Scientist: The target is a protease complex subunit PrcB family protein from Thermoanaerobacterium, possibly just one domain of it: MNNEEVIHMMLKKATTLPQNVQDVLNKMLDHQDYSLVSSNGLYYIIATRGEMRTSGYSINIDDAKIIKDSDDTTLEVNVSYVNPARDSYVSQVLTYPHDVKSFTYDGKITKVIINTKVGRNITKVNYIKM

The starting binder is a nanobody, numbered sequentially along its chain: QVQLVESGGGVVQPGRSLRLSCAASGSISGIFKMGWYRQAPGKQRELVASIGVYSGRTNYADSVKGRFTISRDNSKNTMYLQMNSLKPEDTAVYYCYAASYNPSIAREYGVYTYWGQGTQVTVSS

The predicted pose of the binder on its target:
Amino acid sequence: MNNEEVIHMMLKKATTLPQNVQDVLNKMLDHQDYSLVSSNGLYYIIATRGEMRTSGYSINIDDAKIIKDSDDTTLEVNVSYVNPARDSYVSQVLTYPHDVKSFTYDGKITKVIINTKVGRNITKVNYIKM
Amino acid sequence: QVQLVESGGGVVQPGRSLRLSCAASGSISGIFKMGWYRQAPGKQRELVASIGVYSGRTNYADSVKGRFTISRDNSKNTMYLQMNSLKPEDTAVYYCYAASYNPSIAREYGVYTYWGQGTQVTVSS
């Protein structure tokens, strides 16, 4: 823990995607996955849930931080999943919940950690090596 | 607009095979997933198999694993379902579907699903 630098990133909703980011999203929409893609001075965090049988499912990239130590620059990302409540009306249509956020960082990210949250359930830690 | 045309359905005896085809045409560049649902009379529709256009990932319903194989010919924009060891329980209308992503549409409406007309598969002795 000593000598760690922590920088909280300003995440922006990415509504217009560069082609290379869109190509990665297209490969991911059909399944659950995470990716970090750089384009034109920005980093893009992509999170997908795959095919859901109804409406009412969503995913949000909540926040991210850079943790810098002697050998690694780690991006740690928190992601929330929302499932439909058992009592809710949902549309019987196929959906592909996803989220894309961008941020600026003038440095190389060497490691990515994804923490996931579903309601109050235990946070799952995932590694994505670049 | 995407158009999907199914073919290959029919009547077969138990234990035999059929191959379904689904040809996609129109504005197909955004299609990222294709697959098959089926619906028997009086039952809810159910996923049979799907394939990711870019990922190559496949998914199968438990009831068809080991018997059915989904595949795609990229050069013809055509998806296939090889159905082996058919059982009477496989009798249904089989619907092809495709999911497409259009980045020009607001994110909430950026994904659209298209359906074929259905093809009947009947397995009986």
């Amino acid at each position: 823990m000593n000598n760690e630098e922590v920088i909280h990133m300003m995440l922006k909703k990415a509504t217009t995607l560069p082609q290379n980011v869109q190509d990665v999203l297209n490969k991911m929409l059909d399944h659950q996955d995470y990716s970090l893609v750089s384009s034109n001075g920005l980093y893009y965090i992509i999170a997908t849930r795959g095919e859901m049988r109804t409406s009412g499912y969503s995913i949000n990239i909540d926040d991210a931080k850079i943790i810098k130590d002697s050998d690694d620059t780690t991006l740690e990302v928190n992601v929330s999943y929302v499932n439909p409540a058992r009592d809710s009306y949902v549309s019987q249509v196929l959906t592909y919940p996803h989220d894309v956020k961008s941020f600026t960082y003038d440095g190389k990210i060497t490691k990515v950690i994804i923490n996931t949250k579903v309601g109050r359930n235990i946070t799952k830690v995932n590694y994505i090596k670049m | 607009q995407v158009q999907l045309v199914e073919s290959g359905g029919g009547v077969v005896q138990p234990g035999r095979s059929l191959r379904l085809s689904c040809a996609a045409s129109g504005s197909i560049s955004g299609i990222f997933k294709m697959g098959w649902y089926r619906q028997a009379p009086g039952k809810q529709r159910e996923l049979v198999a799907s394939i990711g256009v870019y990922s190559g990932r496949t998914n199968y319903a438990d009831s068809v694993k080991g018997r059915f194989t989904i595949s795609r010919d990229n050069s013809k924009n055509t998806m296939y379902l090889q159905m082996n060891s058919l059982k009477p329980e496989d009798t249904a209308v089989y619907y092809c579907y495709a999911a497409s992503y259009n980045p020009s549409i607001a994110r909430e409406y950026g994904v659209y699903t298209y359906w074929g007309q259905g093809t009947q598969v009947t397995v009986s002795s």

Where do they meet?

Colleague: The structures and binding effects here all come from computation, not from experiment. The site spans the target's helical Q22 to L29, loop residues including D30, H31, E51, L94 and Y96, and a neighbouring patch around T15, L17 and H98. The binder brings F32 and K33 from CDR1, Y54, S55 and R57 from CDR2, Y97, A99, Y101 and V111 from CDR3, and framework residues Y37 and W115.

Scientist: What does the binder mutation Y54→F do?

Colleague: Predicted binding is stronger, making this the baseline. Both rings lie against the target's N26 and K27. The hydroxyl has no evident partner, so dropping it may spare the cost of shielding a polar group from water.

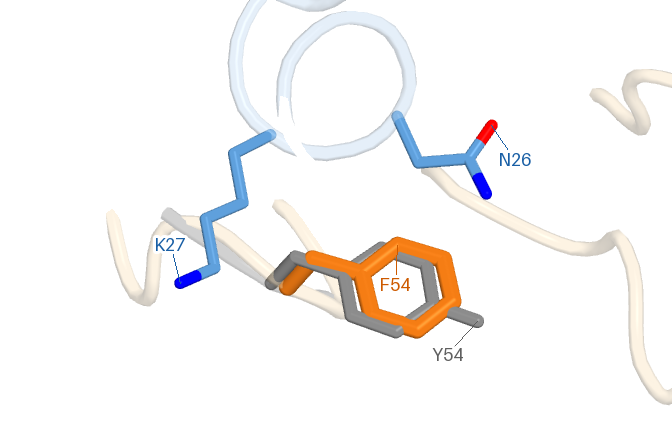
Y54→F beside the target's N26 and K27, with the old side chain gray, the new one orange and target residues blue. Throughout, dashed lines are the polar contacts of just the one model drawn; the description keeps to bonds found in a majority of the models.

Scientist: And a candidate combining I28→T in CDR1, F54→G, and Y109→N in CDR3?

Colleague: Predicted binding is about the same, so the baseline stays. Binder position 28 has no lasting contact either way. G54 gives up the ring's packing and only grazes target K27, while N109 settles against target H98 with a backbone hydrogen bond. Binder F32 gains target N26, and binder Y101 loses target Q22. Gains and losses may cancel.

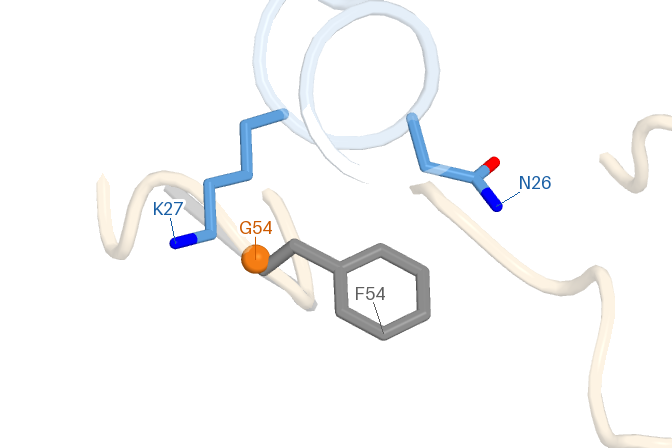
F54→G beside the target's N26 and K27.

Scientist: What about Y101→V?

Colleague: That gives weaker predicted binding. The tyrosine rests on the target's Q22, L25 and L29, whereas valine only brushes N26 and L29, and the pose shifts. It is probably too short to reach the helix properly.

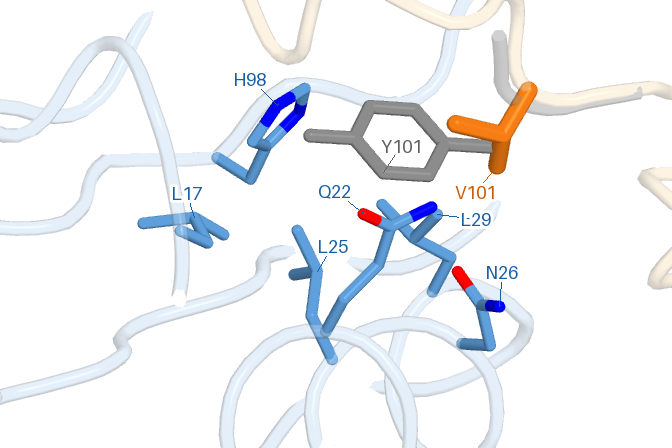
Y101→V with the target's L17, Q22, L25, N26, L29 and H98.

Scientist: Suppose the charge is reversed with K33→E?

Colleague: Predicted binding is essentially unchanged. The lysine forms a salt bridge with target E51 and packs against D30 and Y96. Glutamate sits close to both acids, yet keeps that packing and hydrogen-bonds to Y96. Binder Y101 again loses target Q22. I infer that the salt bridge is dispensable.

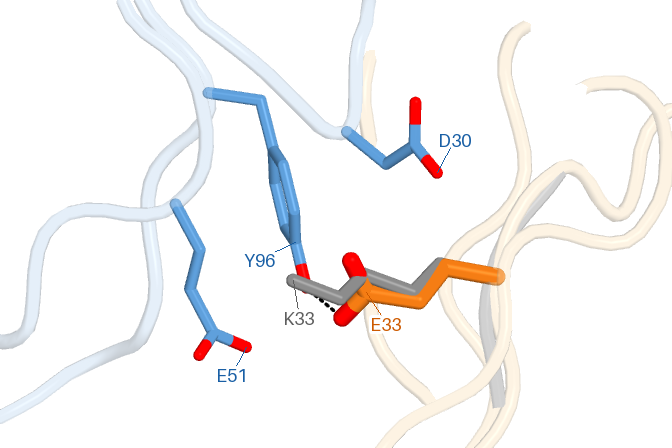
K33→E among the target's D30, E51 and Y96.

Scientist: How do G52→E in CDR2, Y101→F and Y109→R fare together?

Colleague: Predicted binding is much weaker, and no reliable pose emerges. In the baseline, binder G52 just reaches target D30, Y101 lies on the helix, and Y109 skims target K13 and H98. A glutamate might crowd and repel D30, but no single mutation can be blamed.

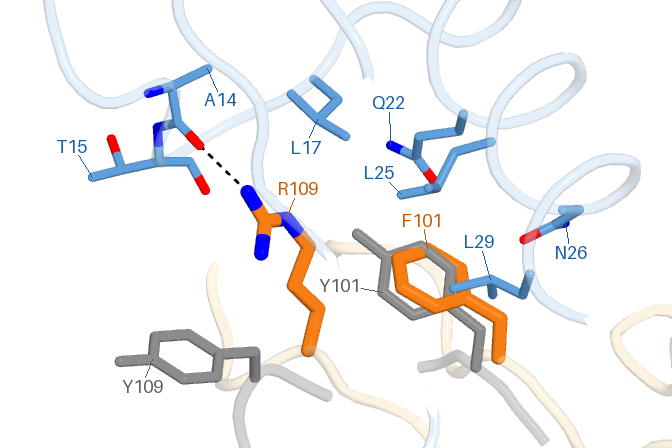
Y101→F and Y109→R with the target's A14, T15, L17, Q22, L25, N26 and L29.

Scientist: What happens with Y97→M?

Colleague: Predicted binding holds about level, and the baseline keeps tyrosine. Methionine loses the hydrogen bond to target E51 but still packs against L94, which suits a flexible, nonpolar side chain.

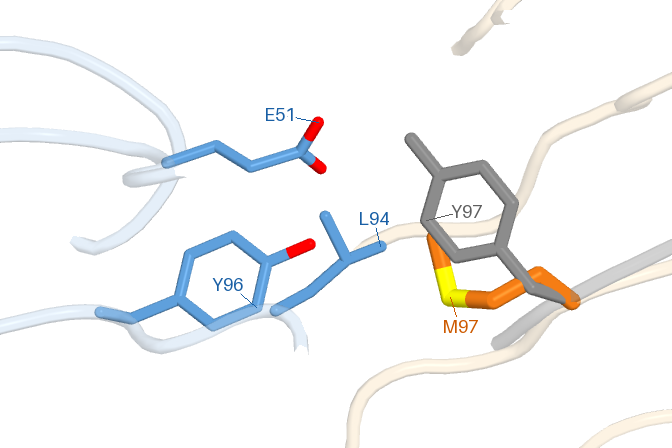
Y97→M near the target's E51, L94 and Y96.

Scientist: And F32→L?

Colleague: Predicted binding becomes far weaker. The phenylalanine spans the target's L29, D30 and Y96, but leucine retains only L29, and binder Y101 comes away from target L25. The broad ring seems to fill the space between helix and loop in a way leucine cannot.

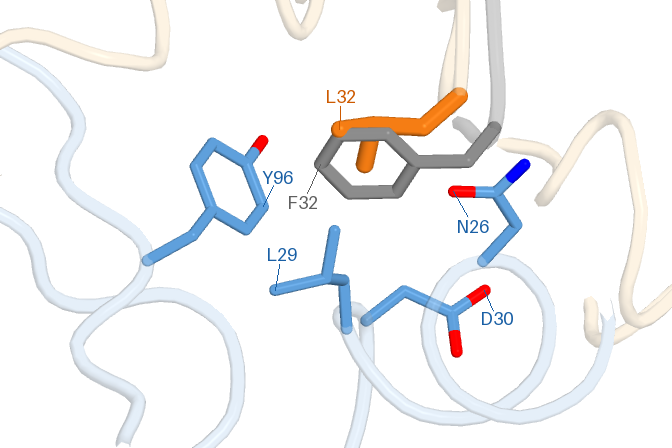
F32→L with the target's N26, L29, D30 and Y96.

Scientist: What of K33→L, S55→G and, in CDR3, R107→V?

Colleague: This candidate has stronger predicted binding, and all three mutations enter the baseline. L33 trades the salt bridge for packing on target E51 while staying against D30 and Y96. G55 loses the serine's hydrogen bond to D30. Where R107 had no steady partner, V107 nestles against the target's T15, L17 and V100, with backbone hydrogen bonds to T15 and H98. That foothold may help, but the credit belongs to the combination.

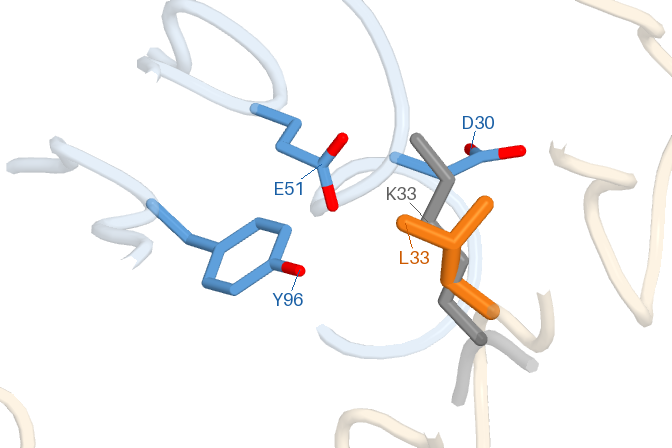
K33→L among the target's D30, E51 and Y96.

Scientist: How does P103→I in CDR3 compare with that baseline?

Colleague: Its predicted binding is weaker. Either residue touches target Q22, but binder V107 loses its packing on target T15 and L17 and its hydrogen bond to H98. Proline restricts the backbone, so it may help shape the loop.

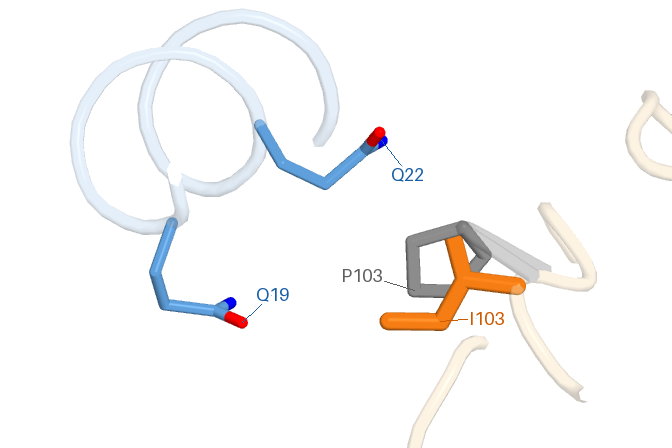
P103→I near the target's Q19 and Q22.

Scientist: What does T113→Y do, late in CDR3?

Colleague: It makes predicted binding much weaker. Threonine hardly reaches the target's L94 and Y96, while tyrosine packs on both and hydrogen-bonds to the L94 backbone. However, binder L33, Y97 and W115 lose their packing on target D30, E51 and L94, respectively. The ring apparently gains its contacts by displacing others.

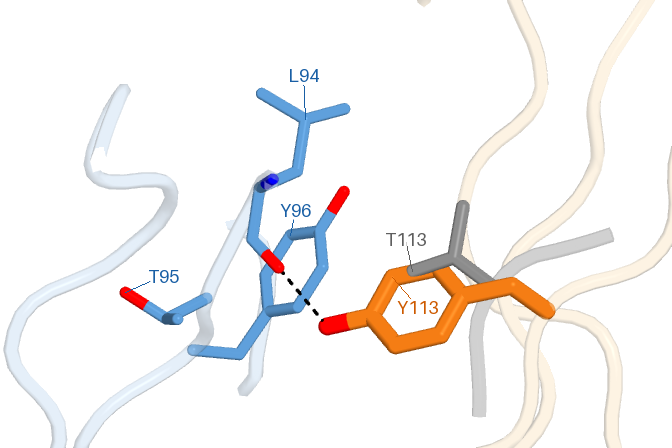
T113→Y beside the target's L94, T95 and Y96.

Scientist: And P103→W?

Colleague: Binding is predicted to be weaker. Tryptophan keeps the contact with target Q22, but binder V107 leaves target T15 and L17, and binder Y97 stops packing on target E51. As with isoleucine, the losses lie elsewhere, consistent with a structural role for proline.

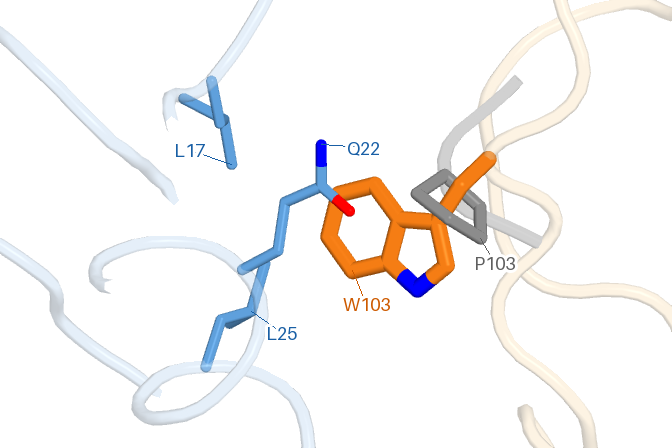
P103→W with the target's L17, Q22 and L25.

Scientist: What about F32→Y?

Colleague: Predicted binding is far weaker, with no dependable pose to inspect. The baseline's ring sits among the target's N26, L29, D30 and Y96. There may be neither room nor a partner for a hydroxyl. Together with the leucine result, this suggests a close fit for phenylalanine.

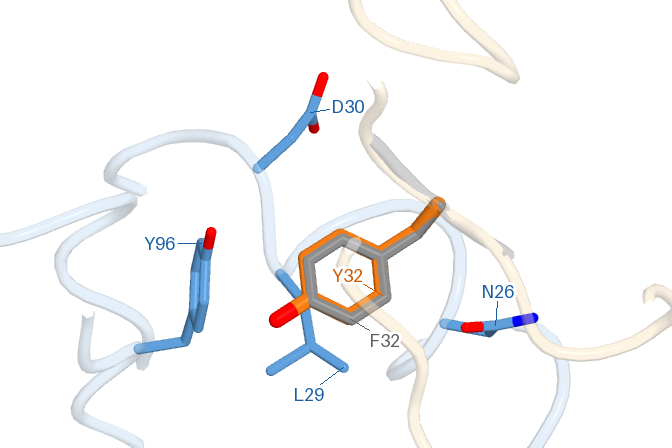
F32→Y laid onto the baseline's pose, with the target's N26, L29, D30 and Y96.

Scientist: How does V107→T turn out?

Colleague: Predicted binding barely changes, so valine stays. Threonine keeps none of its contacts with the target's T15, L17, H98 and V100, and binder P103 leaves target Q22. Meanwhile, binder Y37 hydrogen-bonds to target E51, binder R45 makes a backbone hydrogen bond with target R53, and binder Y109 packs on target H98. These may compensate, so the valine's foothold looks replaceable.

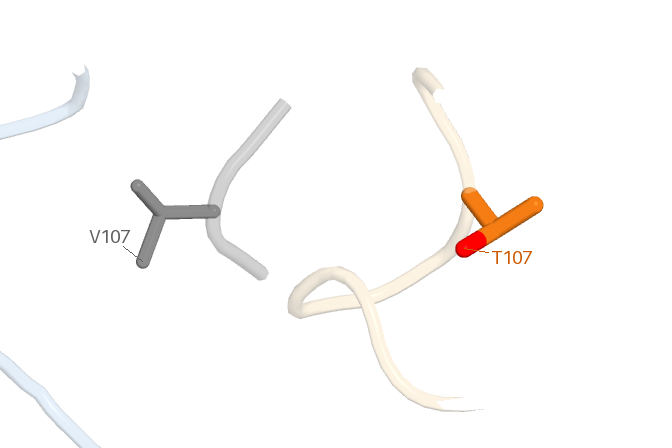
V107→T with the old binder laid onto the new pose, and no target residue near enough to draw.

Scientist: And Y97→F?

Colleague: Here predicted binding is weaker. Phenylalanine stays on target L94 but loses both the hydrogen bond and the packing with E51. Methionine also lacked that bond without a penalty, so the contacts don't fully explain this. Perhaps a flexible chain adjusts where a rigid ring cannot.

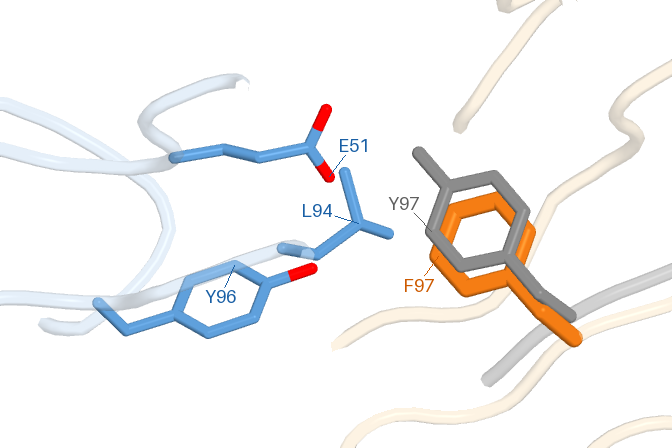
Y97→F near the target's E51, L94 and Y96.

Scientist: What does Y101→L give?

Colleague: Stronger predicted binding, and it becomes the baseline. Leucine gives up target Q22 but keeps L25, N26 and L29, plausibly having the reach that valine lacked. CDR3 also rearranges. Binder S104 makes a backbone hydrogen bond with target Q22, E108 packs on target T15, and Y109 pairs backbones with T15. Binder V107 lets go of target T15, L17 and H98. The benefit may come from both local fit and loop shape.

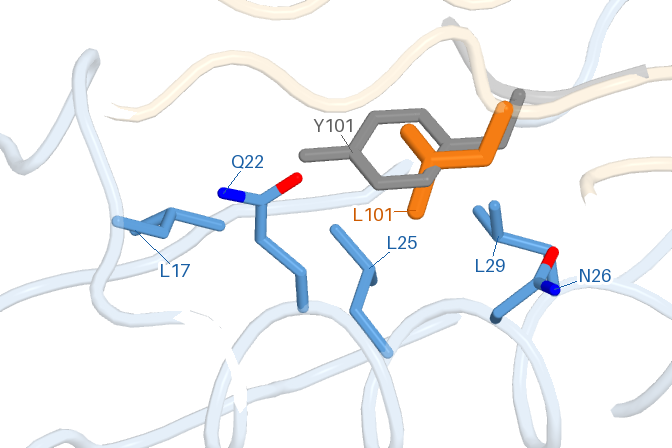
Y101→L with the target's L17, Q22, L25, N26 and L29.

Scientist: Which design is best overall?

Colleague: That last candidate, carrying K33→L, Y54→F, S55→G, Y101→L and R107→V. Its predicted binding is much stronger than the starting nanobody's, and its modelled interface is confident. Its sequence is: QVQLVESGGGVVQPGRSLRLSCAASGSISGIFLMGWYRQAPGKQRELVASIGVFGGRTNYADSVKGRFTISRDNSKNTMYLQMNSLKPEDTAVYYCYAASLNPSIAVEYGVYTYWGQGTQVTVSS

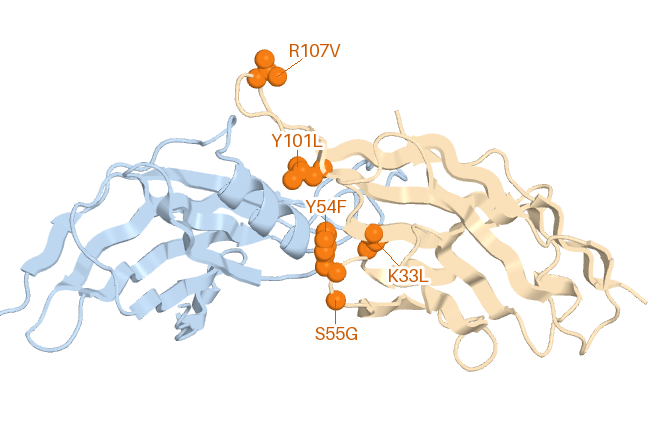
The final complex, with the target pale blue, the binder pale orange and side chains that differ from the start as orange spheres.

Scientist: So what does this target want from a binder?

Colleague: The predictions favor nonpolar side chains of the right size: F32 between the target's L29 and Y96, L101 against its L25 and L29, and F54 over its N26 and K27. Binder position 33 needs no positive charge, despite the nearby acids. Position 97 favors tyrosine, bridging target E51 and L94, though methionine is tolerated.

Around these, binder Y37 and W115 cover target L94, A99 and V111 meet target Y96, and R57 hydrogen-bonds to target H31. CDR3 favors proline at 103, and in the final model Y109 holds the target's T15, L17 and H98 patch.

The predictions argue against leucine or tyrosine at binder position 32, phenylalanine at 97, valine at 101, isoleucine or tryptophan at 103, and a bulky tyrosine at 113, where new contacts come at the expense of existing ones.